# Fitting a minibinder to the nonpolar helices of KCP2

A surface made largely of alanine, methionine and other nonpolar side chains offers a binder few hydrogen bonds with which to fix its position. Recognition must come mostly from matching shapes, without burying polar groups that have no partner. This was the problem posed by a mostly helical site on dolichyl-diphosphooligosaccharide--protein glycosyltransferase subunit KCP2 from Suessiales. All structures and binding outcomes described here were computed predictions, not measurements.

Target sequence: MAHMAILDKCIAAMSGTTEQQVSVGCAAMTLFAGVAHLAQGLLAPSTCKATLNLAPWFMACAGLWMIGSGALFLHDELLGFPFMAASMGGAAATAALSPAKPGALFSSATLAAIAYVAYTTKSLPLTETWYIGLSAGMWVFGIFGRVLLGGSTDDEKKAV

Starting binder: DEEEEGESSLISLAKAASRTLIDLILYLIDVDRNGPDEEDAAEAVSFYYFKFFFAYVDAVRKLN

The predicted pose of the binder on its target:
């Protein structure tokens, strides 16, 4: 009964308004990417620098965070959105620092998606200062977590 | 019928996601063994992420 509620919500959202489709799409992308990051960090660690310019430990940890945040957002948008904002902030920073040539475009698309979800998800109390502060702080945390801790270049000089 | 369409579309998406994920992981394991070419590997990984994105878009289109 309760176990099928998320699936029913996803089907309803996928056949609903554009806002609902984008919100579930962002969560689905976060889940897919989370599993991919976790698996890549654990099973193919030497590829993390070449593909996303990430340290393998950070790739795996970010993967876990992304899985949790995506699942939580699908379960409870109010509770999950700050965590998914951190995931999407980290993803935007990763795309901008990635070796792939369309990094800036991908980074911009990620920022646009999180802004659209925030603006259109009516269940989010974005008129409340504490919720804005929490969500913005989590988003910034994701960005700076990637920038300060996640890189694998020689220039970052990580003492691990 | 609408519930059957939704479940069929979701199952189709899950199959596409699983296939794309497995293909990506196997590609990455192969690259890990053989030494990555930074430019080619990053572009290839992006392709798999785009495949999932388009699988989601296709699933949404089937429901509407």
């Amino acid at each position: 009964m309760a176990h099928m509620a998320i699936l029913d919500k996803c089907i309803a959202a996928m056949s609903g308004t554009t806002e609902q489709q984008v919100s579930v799409g962002c969560a689905a992308m976060t889940l897919f990417a989370g599993v991919a990051h976790l698996a890549q960090g654990l099973l193919a660690p030497s590829t993390c620098k070449a593909t996303l310019n990430l340290a393998p430990w950070f790739m795996a940890c970010a993967g876990l965070w992304m899985i949790g945040s995506g699942a939580l957002f699908l379960h409870d948008e109010l509770l999950g959105f700050p965590f998914m904002a951190a995931s999407m902030g980290g993803a935007a920073a990763t795309a901008a620092l990635s070796p792939a040539k369309p990094g800036a475009l991908f980074s911009s698309a990620t920022l646009a998606a999180i802004a659209y979800v925030a603006y259109t998800t009516k269940s989010l109390p974005l008129t409340e200062t504490w919720y804005i502060g929490l969500s913005a702080g989590m988003w910034v945390f994701g960005i700076f977590g990637r920038v300060l801790l996640g890189g694998s270049t020689d220039d970052e000089k990580k003492a691990v | 019928d609408e519930e059957e369409e939704g479940e069929s579309s979701l199952i189709s998406l899950a199959k596409a996601a699983s296939r794309t994920l497995i293909d990506l992981i196997l590609y990455l394991i192969d690259v890990d063994r053989n030494g990555p070419d930074e430019e080619d590997a990053a572009e290839a990984v992006s392709f798999y992420y785009f495949k999932f994105f388009f699988a989601y878009v296709d699933a949404v289109r089937k429901l509407n």

The binder had 64 residues, arranged in two helices. A script chose its mutations, and each round was compared with the parent, the best design up to that point.

## Round 1: I29T+D32F+E39Q

The predicted consequence of I29T+D32F+E39Q was much weaker binding. In the parent's first helix, I29 lay against target L43 and D32 hydrogen-bonded to the side chain and backbone of target S46; E39 had no stable partner. The variant could not be placed reliably. Phenylalanine cannot reproduce those bonds, and threonine offers less nonpolar surface, so either could have contributed.

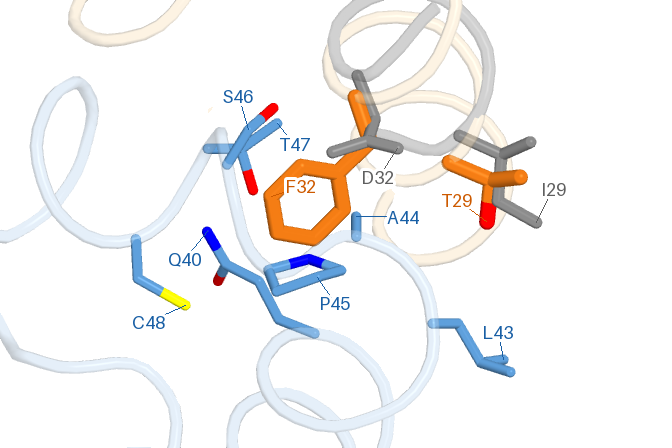
D32F and I29T near target L43, A44 and S46, overlaid on the parent's pose, with old side chains gray, new ones orange and target residues blue. These views use one predicted model apiece and draw its polar contacts as dashes; a bond that most other predictions lack is treated as absent in the text.

## Round 2: A42S+F52W+Y56I

On this prediction, A42S+F52W+Y56I would weaken binding greatly. Along the second helix, A42 had touched target T51, F52 had covered target A28, M29 and F32, and Y56 had hydrogen-bonded to the target backbone at Q21 and G25. No dependable pose emerged, leaving added polarity, added bulk and lost bonds all possible causes.

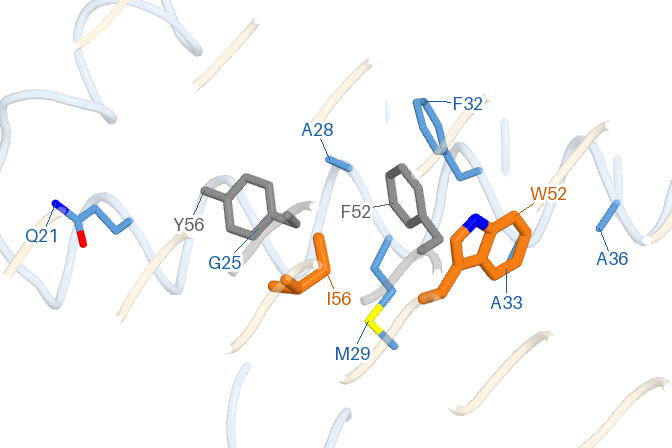
F52W and Y56I beside target Q21, G25, A28, M29 and F32.

## Round 3: L10I+A41N+F52E

With L10I+A41N+F52E in place, the binder was predicted to fall far short of the parent. L10 had met target I11, while A41 only grazed target T51. The variant's placement was uncertain, but a carboxylate at 52, facing nonpolar target M29 and F32, seemed the likeliest liability.

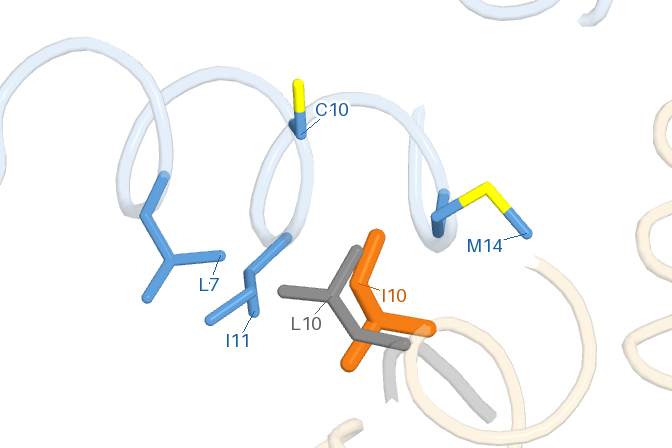
L10I beside target C10, I11 and M14.

## Round 4: D32G+P36L+F52Y

The computed verdict on D32G+P36L+F52Y was much poorer binding. Glycine removed the side chain that bonded to target S46, leucine replaced a loop proline touching target A50, and tyrosine added a hydroxyl to a ring in nonpolar surroundings. Without a credible pose, their effects could not be separated.

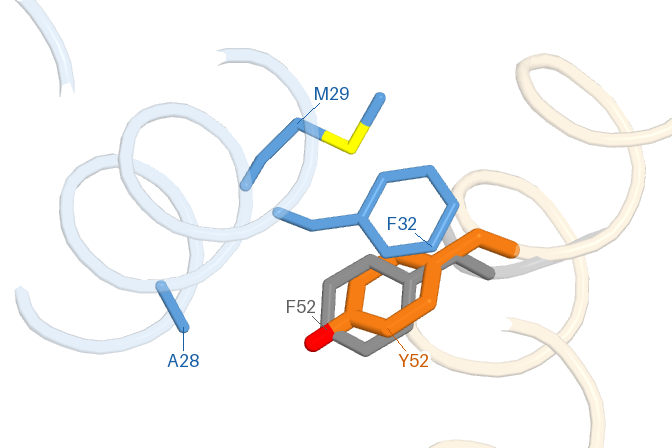
F52Y beside target A28, M29 and F32.

## Round 5: L21Y+D32E+V45I

Relative to the parent, L21Y+D32E+V45I lowered predicted affinity. Y21 kept target F32 and V35 but lost A36, E32 bonded to the side chain of target S46 but no longer its backbone, and I45 reached target Q40. Binder L28 and V31 both left target T47, suggesting that the larger side chains had disturbed the seating of the first helix.

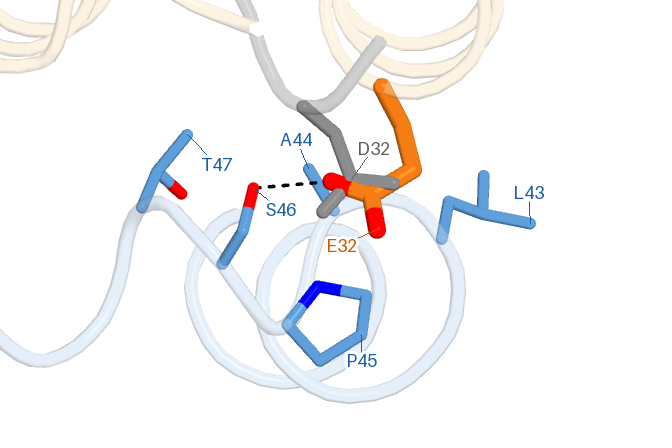
D32E beside target L43, A44, P45 and S46.

## Round 6: D32Y+A41N+L63W

Given D32Y+A41N+L63W, predicted binding dropped. The binder adopted a different pose, in which Y32 rested against target L43 without the bonds to S46, and N41 brushed target T47. Position 63 exchanged target M14 and S15 for Q21, V22 and G25. Its new hydrogen bond to Q21 apparently did not compensate for the rearrangement.

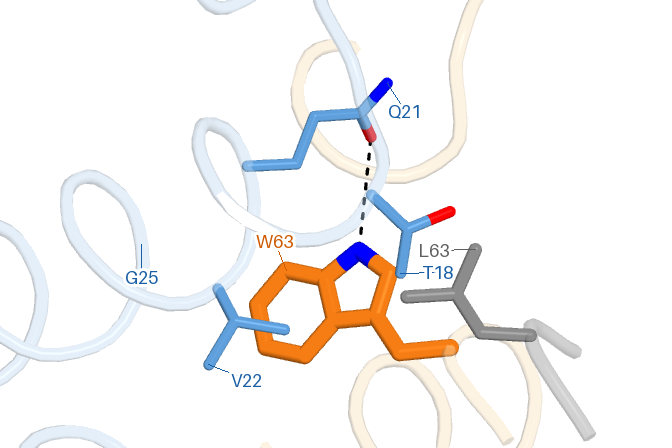
L63W near target Q21, V22 and G25, with the parent overlaid on the new pose.

## Round 7: A42L+S46A+Y49N

For A42L+S46A+Y49N, the modelled result was weaker binding. Y49 had spanned target F32, A33, A36 and H37, hydrogen-bonding to the histidine, whereas the short asparagine scarcely reached the surface. That loss probably outweighed the added contact of L42 with target P99. Binder position 46 had no lasting contact in either form.

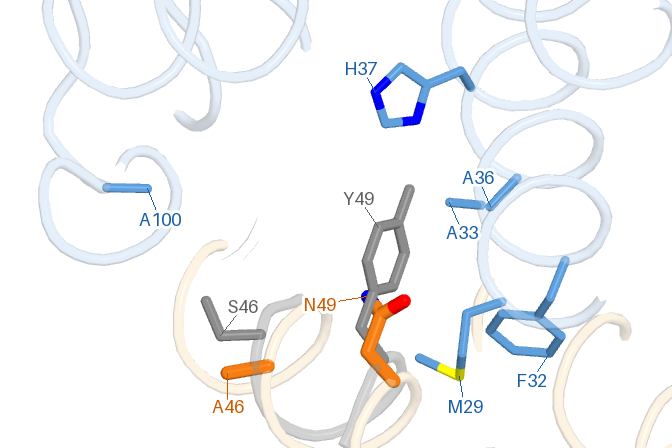
Y49N and S46A, shown with target F32, A33, A36 and H37.

## Round 8: I29V+E38L+A41V

By prediction, I29V+E38L+A41V would strengthen binding. V29 retained target L43, and V41 settled against target T51, which alanine had only skimmed. L38 lost the glutamate's contact with target A50. Fuller packing at 41 or removal of the charge at 38 may have helped, though neither was isolated. This variant became the parent.

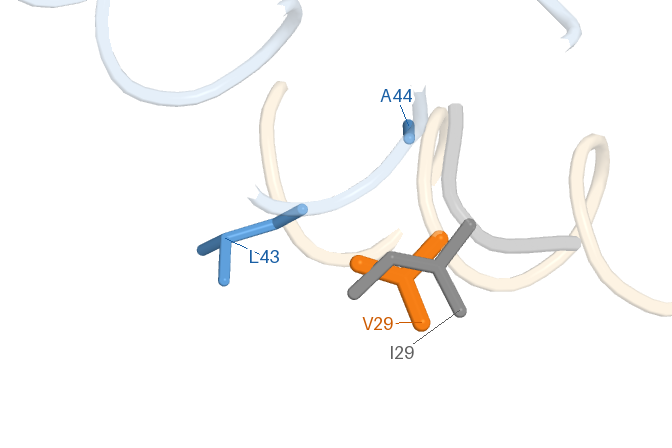
I29V beside target L43 and A44.

## Round 9: L13R+A17W+V31Y

Carrying L13R+A17W+V31Y, the binder was expected to perform far worse than the parent. R13 lost leucine's marginal contact with target M14, which W17 now reached, and Y31 stayed on target T47. Binder L21 lost target A36. These modest changes did not explain so large a decline.

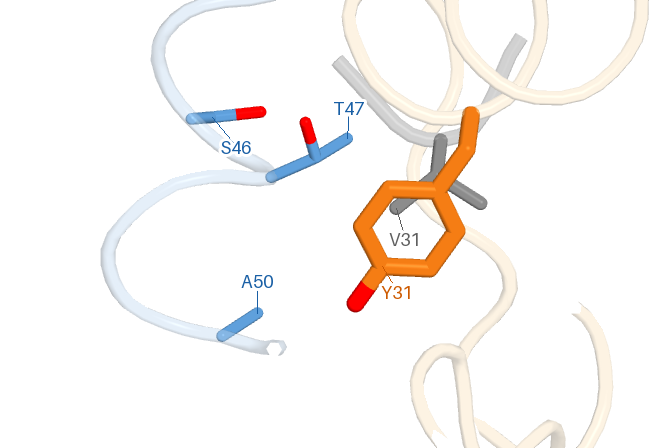
V31Y beside target S46, T47 and A50.

## Round 10: E2K+G6A+T20L

The predicted verdict on E2K+G6A+T20L was improved binding. A6 gained target I11, L20 replaced threonine against target F32, and K2 remained without a steady partner. Binder E7, L10 and A17 gained target I11, M14 and F32, respectively, although V60 left M14. Alanine and leucine favor helices more than glycine and threonine do, so a steadier, more nonpolar first helix was a plausible explanation. All three mutations were carried forward.

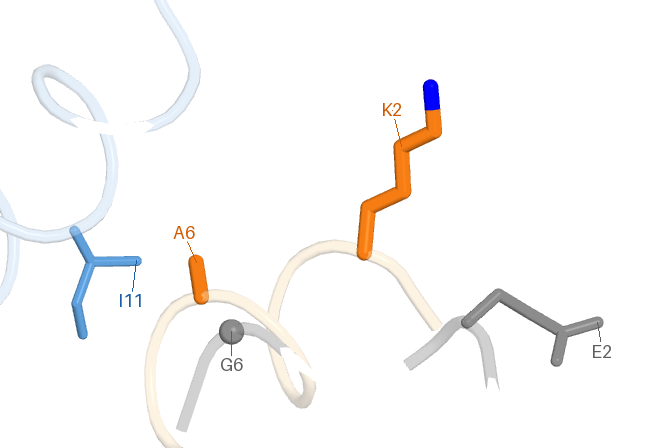
G6A and E2K, shown with target I11.

## Round 11: E3L+L21Q+A42P

Against the new parent, E3L+L21Q+A42P sharply lowered predicted affinity. E3 had brushed target I11, L21 had nestled among target F32, V35 and A36, and A42 had touched target T51. No reliable complex was obtained. A polar amide in a nonpolar patch and a proline within a helix were both reasonable suspects.

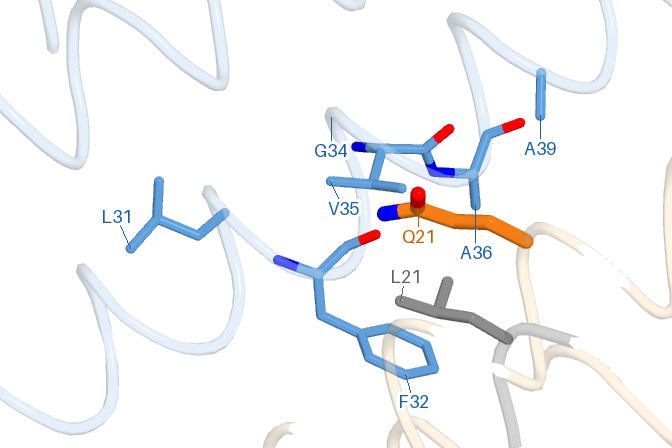
L21Q near target F32, V35 and A36, overlaid on the parent's pose.

## Round 12: A6S+V45T+F50G

Modelled binding fell with A6S+V45T+F50G. S6 and G50 largely gave up target I11 and F106, respectively, while T45 remained marginal at target T51. The contacts gained by binder E7, L10 and A17 in round 10 disappeared. Each mutation reduced both nonpolar character and helix propensity, which probably loosened the fit.

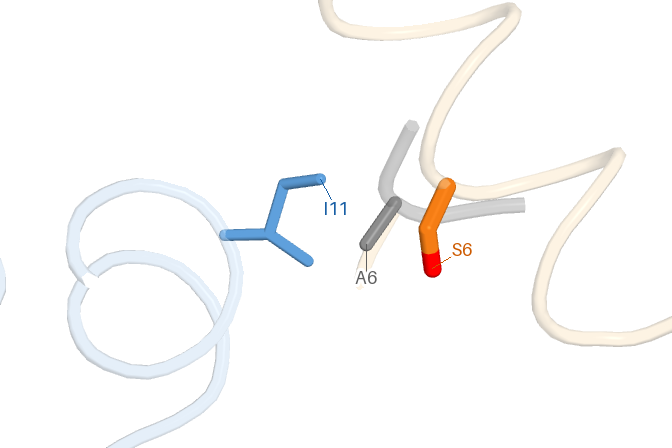
A6S beside target I11.

## Round 13: E3L+L21Q

The computed effect of E3L+L21Q was weaker binding. L3 remained peripheral. Q21 hydrogen-bonded to the backbone of target F32 but lost A36, while binder A17 left target F32 and Y49 lost its bond to target H37. The new bond seemed a poor exchange for leucine's packing. The decline was smaller than in round 11, implicating A42P in the additional loss there.

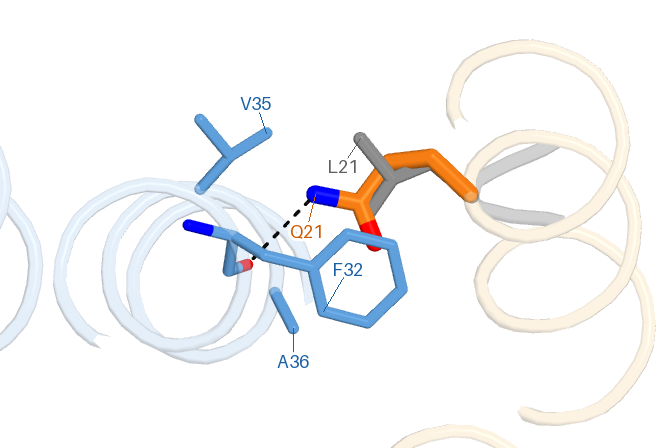
L21Q beside target F32, V35 and A36.

## Round 14: D32E+A42P

According to the prediction, D32E+A42P would weaken binding. E32 preserved the bonds to target S46 and P42 still touched target T51, but binder A17 and F53 lost target F32 and M29, respectively. Proline may have distorted the second helix, or the longer glutamate may have shifted the first.

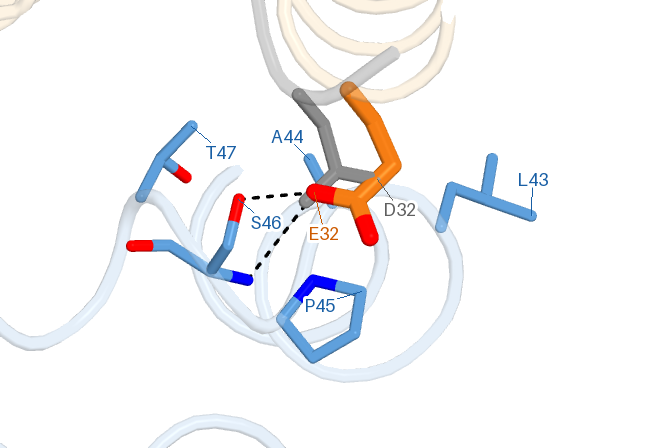
D32E beside target A44, P45 and S46.

## Round 15: R33K+Y56M

With R33K+Y56M in place, the binder was predicted to outperform the parent. Position 33 had no stable contact before or after. M56 surrendered tyrosine's backbone hydrogen bonds and lay against target G25 and A28, where a flexible, nonpolar chain may have fitted the shallow surface better. Binder N64 gained a bond to target Q21, and A6 moved from target I11 to M14. The pair was retained, with neither mutation tested alone.

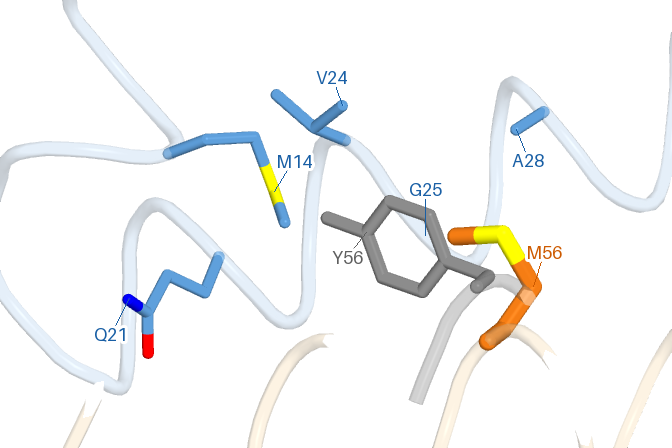
Y56M beside target Q21, G25 and A28.

## Round 16: L21K+Y49W

The modelled verdict on L21K+Y49W was far weaker binding. No trustworthy pose was found. Lysine brought charge to the position facing target F32, V35 and A36, while tryptophan replaced the tyrosine bonded to target H37 with a wider ring system. Either could have disrupted the center of the interface.

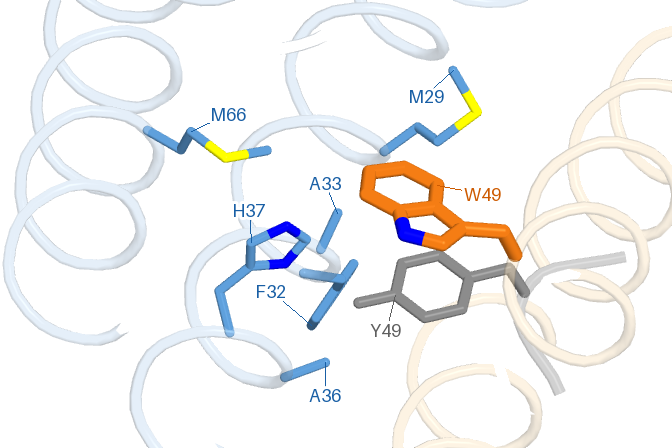
Y49W beside target M29, F32, A33, A36 and H37.

## Round 17: K2E+Y49F+F52D

Compared with the parent, K2E+Y49F+F52D greatly lowered predicted affinity. K2 had by then come to touch target S15, and its charge was reversed. F49 lacked the hydroxyl for target H37, and D52 put an acid where a ring had met target M29 and F32. The pose was again unresolved, although the acid echoed round 3.

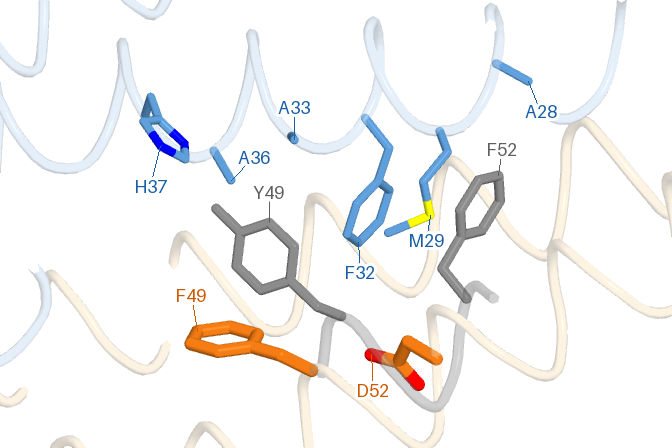
Y49F and F52D near target M29, F32 and H37, overlaid on the parent's pose.

## What the predictions favor

The best design came from round 15 and carried E2K+G6A+T20L+I29V+R33K+E38L+A41V+Y56M. Its interface was modelled with confidence, and its predicted binding was far stronger than that of the starting binder.

Final binder: DKEEEAESSLISLAKAASRLLIDLILYLVDVDKNGPDLEDVAEAVSFYYFKFFFAMVDAVRKLN

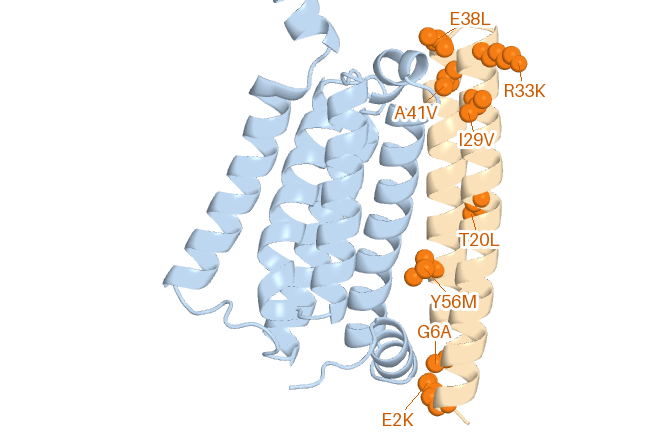
The final complex, with the target pale blue, the binder pale orange and side chains differing from the start shown as orange spheres.

The predictions favored a nonpolar center around target F32, formed by binder A17, L20, L21 and F52 together with the ring of Y49. Two polar anchors accompanied it: binder Y49 to target H37, and D32 to target S46. Every variant that replaced L21, D32, Y49 or F52 fared worse, although each also carried other mutations.

Around this center, the favored side chains were nonpolar and of modest size: alanine at 6 near target M14, valine at 29 and 41 against target L43 and T51, leucine at 38 by target A50, and methionine at 56 over target G25 and A28. Binder F50 and F53 supplied rings for target F106. The predictions argued against charged or polar groups at 21 and 52, proline at 42, glycine at 50, and larger aromatics where a smaller side chain already fitted.